Designing a minibinder against a bacterial PilT domain protein

This site on a bacterial PilT domain protein poses a mixed chemical problem. Hydrophobic side chains from a helix and a loop lie among acidic and basic ones, so a binder has to cover nonpolar surface while accommodating both kinds of charge. Every structure here is computed, and every change in binding is a model's judgement of a predicted interface, not a measurement.

Target sequence: MKLLLDTHIVLWWLGMPERLRPEVHRTIADSDNLVFFSAVNSWEIAIKVSLGKLPVLDLEEMHRDLEKDYIRPLPVLPEHTQALVDLPWLHKDPFDRLLLAQAQHEELTLVTRDEAILAYPVSLLQG

Starting minibinder, 79 residues: QVDVEGLAVDNRLARLMLLSLRRLAEREAPANGEDVEVAFARLLEEYRRQGRSYGVDPVVDPDAFVRRFFEYLDDDDDQ

Modelled complex:
Amino acid sequence: MKLLLDTHIVLWWLGMPERLRPEVHRTIADSDNLVFFSAVNSWEIAIKVSLGKLPVLDLEEMHRDLEKDYIRPLPVLPEHTQALVDLPWLHKDPFDRLLLAQAQHEELTLVTRDEAILAYPVSLLQG
Amino acid sequence: QVDVEGLAVDNRLARLMLLSLRRLAEREAPANGEDVEVAFARLLEEYRRQGRSYGVDPVVDPDAFVRRFFEYLDDDDDQ
């Protein structure tokens, strides 16, 4: 499988992996799968850190730590933002909307805790 | 005193936060004419006073810190 993690799943993976469904944890850990985290994840975290809503978190250290588990960075490209234009307004969170657009364009399965986005034409794995 | 890379605690998120704070201390210490360990201790105490450690010392009890982190994050995600 080719997976894209939403921000909450990334943070659970790092800090509370026991909150992930056992199947989801195994799927992320399976070396036969390609697993990505997005620049969107980093952007959401950076905003919250800069506002003082989260403790300091050096994003380069976070990226290096994720890469030890073979969780690869996915950049945001203009094609991803263009795909956002055609995405239905079923969910209002701008970070989630861009992740959905990336997942659609790159043909990835989005790992998320949010059942409400099952209506999107994107493969989903509920974490 | 705190060797973030040698911490015995396996919670990766708490370790990343402490490492991040140490990187900040490494940048600030030369500018303030202070030793890196002194800068790190100062920054950690400032985080405690500001409530950014959620009332928990992440060096002493990293798992409790992480639980508080997610309580805060979950409250904020309603926006």

The binder has three helices and meets the target mainly through the first and third. Each round mutates the working design, meaning the best binder so far, and is compared with it. Target residues are labelled as such, and all others are the binder's.

Round 1 changes Arg67 to Glu in the third helix, where the arginine rests against target Met16. The variant is predicted to be a stronger binder and becomes the working design. Glu67 keeps that contact, while in the first helix Arg15 gains a salt bridge to target Glu61 and Arg12 loses one to target Asp65. An acid may suit position 67 because target Arg19 is nearby, although the two do not pair in this structure.

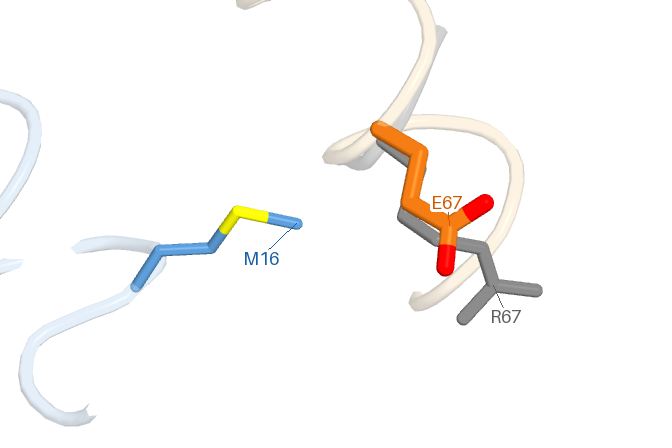
Arg67 to Glu beside target Met16, with the old side chain gray, the new one orange and target residues blue. The close-ups each come from a single predicted structure, whose polar contacts are dashed; only those that persist from model to model count as bonds in the text.

Round 2 changes Phe70 to Leu, replacing a third-helix ring that lies against target Leu11, Trp12, Gly15 and Met16. With leucine in place, the binder is predicted to outbind the working design, and the mutation is kept. Leu70 touches the same residues, Leu13 gains packing on target Leu11 and Leu14, and Glu67 now pairs with target Arg19. The smaller side chain probably lets its neighbours settle against the target helix.

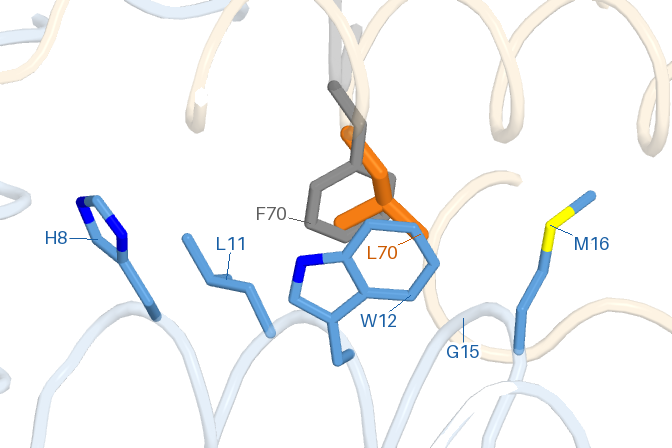
Phe70 to Leu among target His8, Leu11, Trp12, Gly15 and Met16.

Round 3 changes Val66 to Leu, one turn earlier, where valine touches target Gly15 and Met16. The variant binds far worse in the prediction and is dropped. Leu66 has the same partners, but Leu70 loses touch with target Gly15. Glycine lets a helix approach closely, and the longer side chain may prop the two apart.

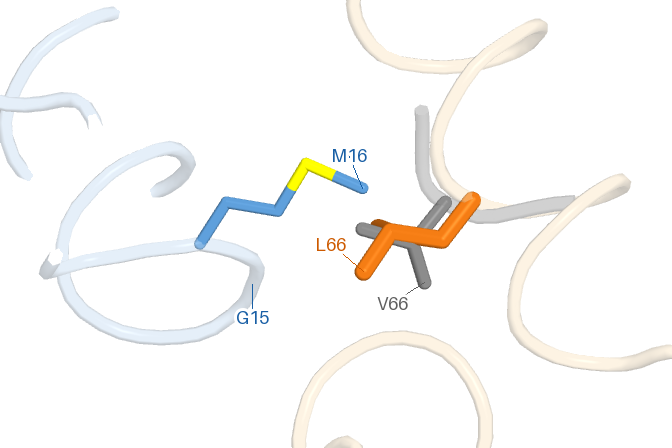
Val66 to Leu beside target Gly15 and Met16.

Round 4 combines Leu19 to Ile, Leu21 to Phe and Gln79 to Phe. In the first helix, Leu19 touches target Asp58 and Glu61, and Leu21 touches target Val56; the terminal Gln79 has no steady partner. Predicted binding after these mutations is weaker, and none is kept. Ile19 and Phe21 retain the old contacts, and Phe79 reaches target His8, Glu44, Lys48 and Leu54, but Tyr47 loses target Val56. The added contact brings no net gain, and no single mutation can be blamed.

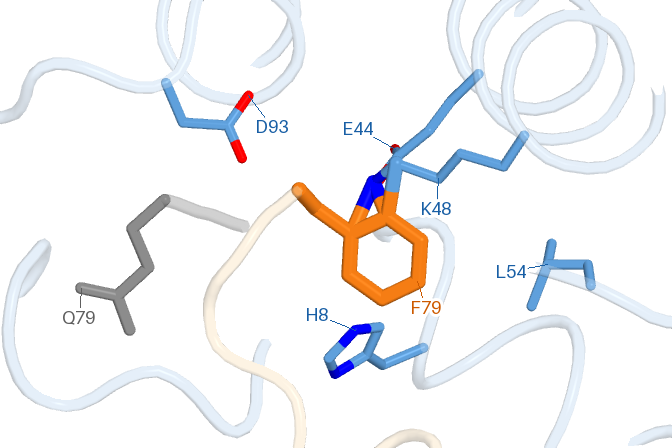
Gln79 to Phe near target His8, Glu44, Lys48, Leu54 and Asp93, with the old binder laid onto the new pose.

Round 5 combines Met17 to Ala, Phe65 to Leu and Leu70 to Lys. The old side chains cover target Val56, target Pro55 and the patch around target Trp12, respectively. The modelling indicates that this set severely compromises binding, so it is discarded. The pose shifts, Ala17 and Leu65 only graze the target loop, and Lys70 retains just target Met16. Shrinking hydrophobic side chains while placing a charge on a nonpolar patch probably removes too much support.

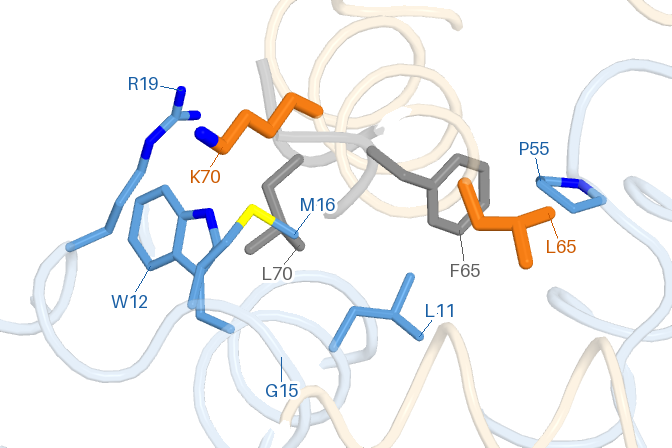
Leu70 to Lys and Phe65 to Leu, with target Leu11, Trp12, Gly15, Met16, Arg19 and Pro55.

Round 6 combines Leu19 to Glu, Ala39 to Leu and Phe69 to Leu. Leu19 lies against target Asp58 and Glu61, Ala39 in the second helix has no steady target contact, and Phe69 covers target Leu54, Pro55 and Leu57. By the model's reckoning, the variant is a stronger binder, and all three mutations are carried forward. Neither Glu19 nor Leu39 engages the target, Leu69 keeps target Leu54 and Pro55, and Arg12 regains its salt bridge to target Asp65. The binder may seat better with less bulk at position 69, but the credit belongs to the set.

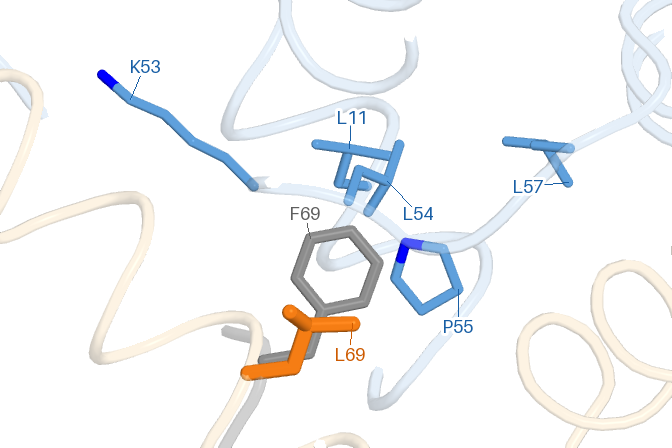
Phe69 to Leu, with target Leu11, Lys53, Leu54, Pro55 and Leu57.

Round 7 combines Leu24 to Glu, Asp63 to Ser and Asp77 to Val. Leu24 touches target Val56, and Asp63 brushes target Met16. Asp77 hydrogen bonds to target His8 and pairs with target Lys48, though it sits close to the like-charged target Glu44. The variant is predicted to be a weaker binder and is set aside. Glu24 and Ser63 keep the old contacts, while Val77 has no steady partner. Lost polar bonds, or an acid placed against target Val56, could account for the decline.

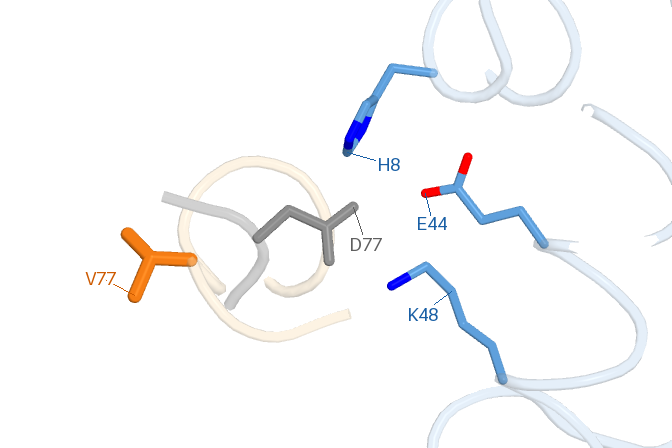
Asp77 to Val near target His8, Glu44 and Lys48.

Round 8 changes Arg12 to Tyr in the first helix. The arginine lies on target Leu14, forms salt bridges with target Asp65 and Asp69, and hydrogen bonds to the backbone of the former. With tyrosine in place, the binder is expected to underperform the working design, which stays as it is. Tyr12 keeps only the packing on target Leu14, suggesting that the positive charge matters beyond simply filling space.

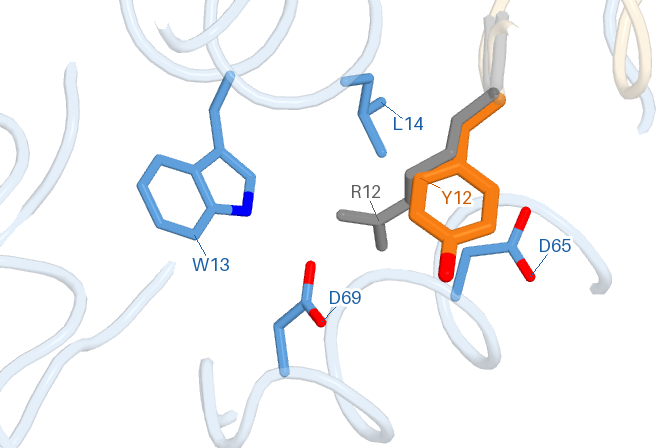
Arg12 to Tyr, with target Trp13, Leu14, Asp65 and Asp69.

Round 9 combines Arg15 to Tyr, Arg23 to Lys and Glu71 to Lys. Arg15 only skims target Asp65, Arg23 bridges target Asp58 and Glu61, and Glu71 lies on target Trp12 while pairing with target Arg19. The variant binds far worse in the model and is dropped. The pose shifts, and none of the new side chains holds a steady contact. Reversing the charge opposite target Arg19 is a plausible cause, though it is not tested alone.

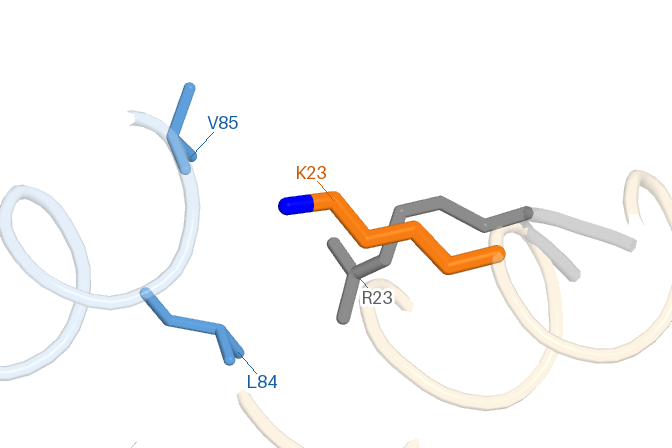
Arg23 to Lys, with target Leu84 and Val85 and the old binder laid onto the new pose.

Round 10 changes Gln50 to Met in the second helix, where glutamine touches target Pro55 and hydrogen bonds to the backbone of target Lys53. Computed binding after the mutation is about the same, so Gln50 stays. Met50 gives up the hydrogen bond and rests on target Leu54 and Pro55, apparently an even trade of polar contact for nonpolar.

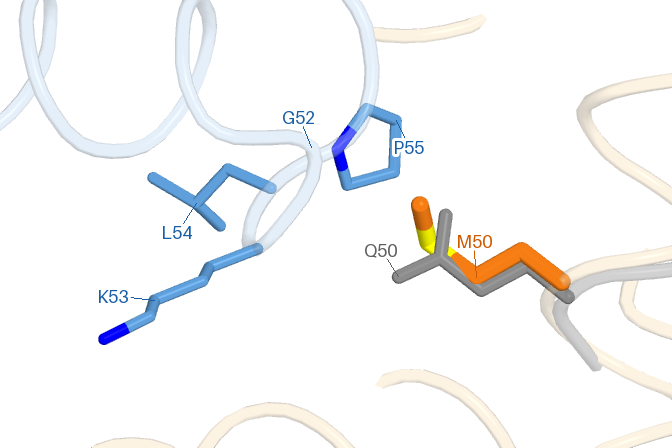
Gln50 to Met beside target Gly52, Lys53, Leu54 and Pro55.

Round 11 combines Arg23 to Asn, Leu70 to Ile and Glu71 to Val. Arg23 pairs with target Asp58 and Glu61, Leu70 now covers target Leu11 and Trp12, and Glu71 meets target Trp12 and Arg19. In the prediction, these mutations sharply compromise binding, and they are discarded. Ile70 and Val71 preserve the packing, but Asn23 hardly reaches the acids, the pairing of position 71 with target Arg19 disappears, and Asp74 loses target Arg113. The missing salt bridges are the likeliest explanation, although isoleucine's different branching could contribute.

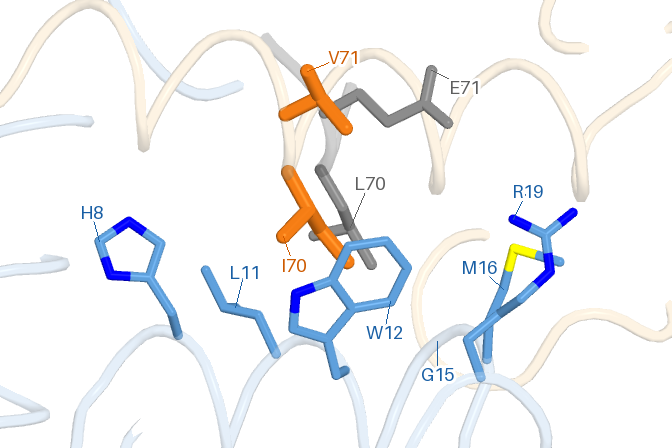
Leu70 to Ile and Glu71 to Val, with target His8, Leu11, Trp12, Gly15, Met16 and Arg19.

Round 12 changes Leu73 to Tyr in the third helix, where leucine leans on target Lys53. By the model's reckoning, the variant is a weaker binder, so Leu73 stays. Tyr73 reaches target His8, Leu11, Lys48 and Leu54 and hydrogen bonds to target Glu44. However, Gln50 loses its hydrogen bond and Asp77 comes close to target Asp93, another acid. The ring may win its contacts by displacing its neighbours.

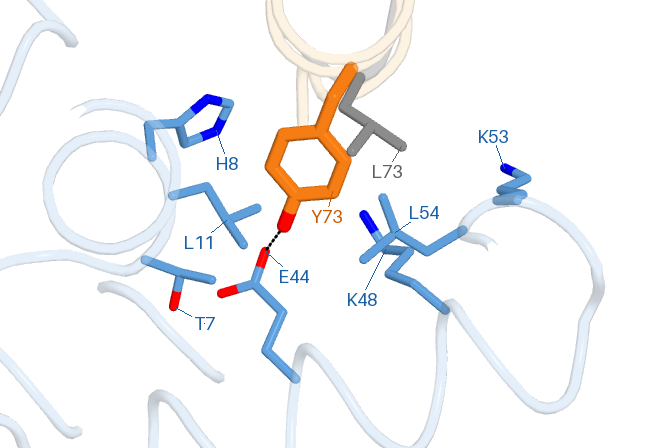
Leu73 to Tyr among target Thr7, His8, Leu11, Glu44, Lys48, Lys53 and Leu54.

Round 13 combines Arg12 to Glu, Glu71 to Asp and Asp74 to Gly. Arg12 pairs with target Asp65 and Asp69, and Glu71 with target Arg19. Asp74 hydrogen bonds to target His8 and Trp12 and pairs with target Arg113. The variant is predicted to be a much weaker binder and is dropped. Asp71 keeps its salt bridge, but Glu12 faces like charges and Gly74 scarcely touches target His8. Repulsion at position 12 and lost bonds at position 74 probably both contribute.

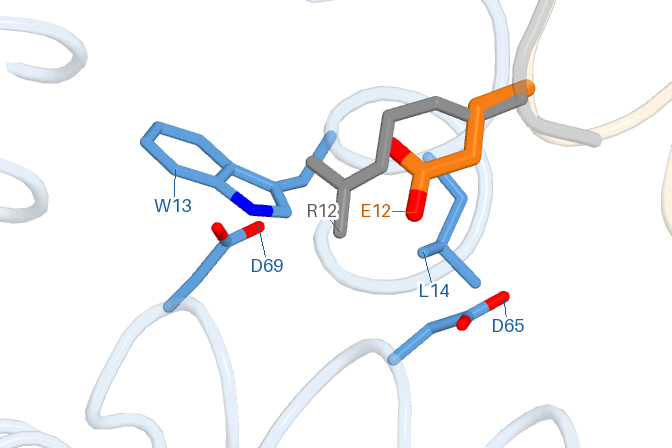
Arg12 to Glu, with target Trp13, Leu14, Asp65 and Asp69.

Round 14 combines Arg23 to Asn, Phe65 to Lys and Asp74 to Gln. Arg23 bridges target Asp58 and Glu61, Phe65 covers target Pro55, and Asp74 engages target His8, Trp12 and Arg113. With these mutations in place, the binder is predicted to fall far short of the working design, and they are not kept. The model cannot place the binder reliably, so no new contacts can be assigned. Giving up charge pairs and hydrophobic packing together may leave too little to fix its position.

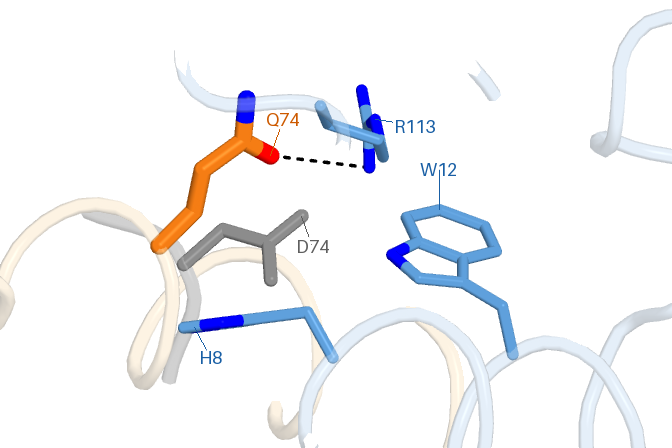
Asp74 to Gln, with target His8, Trp12 and Arg113.

Round 15 changes Leu70 to Phe, restoring the starting residue where leucine lies on target Leu11 and Trp12. The variant is computed to bind worse, and Leu70 stays. Phe70 additionally touches target Gly15 and Met16, but Glu71 loses both target Trp12 and Arg19. This agrees with round 2 and suggests that the ring's bulk interferes with neighbouring contacts.

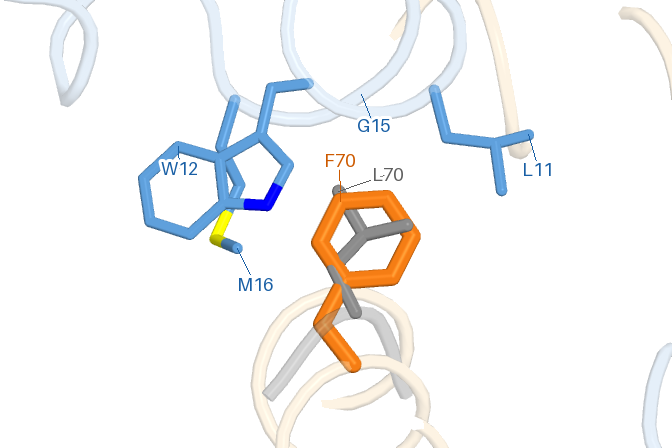
Leu70 to Phe beside target Leu11, Trp12, Gly15 and Met16.

Round 16 changes Arg12 to Asp, replacing the side chain that lies on target Leu14 and pairs with target Asp65 and Asp69. Predicted binding after the mutation is far weaker, and Arg12 stays. Asp12 only grazes target Leu14, while Leu13 and Leu16 also lose some packing. Together with the tyrosine and glutamate variants, this suggests that losing the positive charge is costly and reversing it costlier.

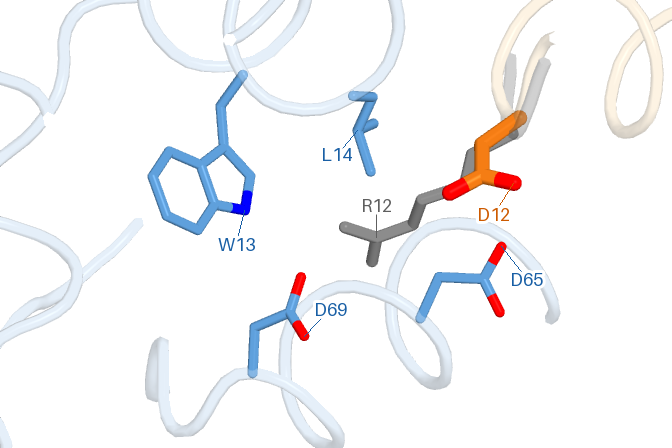
Arg12 to Asp, with target Trp13, Leu14, Asp65 and Asp69.

The best design overall is the one from round 6, carrying Leu19 to Glu, Ala39 to Leu, Arg67 to Glu, Phe69 to Leu and Phe70 to Leu. It is predicted to bind far better than the starting design, with a confidently modelled interface.

Final sequence: QVDVEGLAVDNRLARLMLESLRRLAEREAPANGEDVEVLFARLLEEYRRQGRSYGVDPVVDPDAFVERLLEYLDDDDDQ

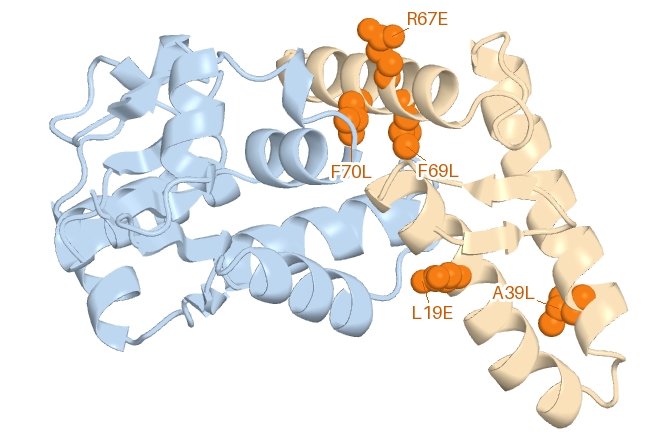
The whole final complex, with the target pale blue, the binder pale orange and side chains that differ from the start as orange spheres.

The predictions favor a closely fitted hydrophobic centre. Leu13 and Leu16 cover target Leu14, while Met17, Leu21, Leu24, Tyr47, Phe65 and Leu69 line the target loop from Leu54 to Val56. Along the third helix, modest size is preferred: valine over leucine at 66, leucine over phenylalanine at 70, and leucine over tyrosine at 73. Position 50 accepts either glutamine or methionine.

Around that centre, the predictions favor complementary charge. The clearest case is Arg12 opposite target Asp65 and Asp69, and Glu67 near target Arg19 also has support from a single mutation. Arg23 facing target Asp58 and Glu61, and the acids at 71, 74 and 77 facing target Arg19, Arg113 and Lys48, look worth keeping, though they are only changed in combination with other mutations. The changes to avoid are an acid at 12, probably lysine on the nonpolar patches at 65 and 70, and extra bulk that gains contacts at the expense of neighbouring ones.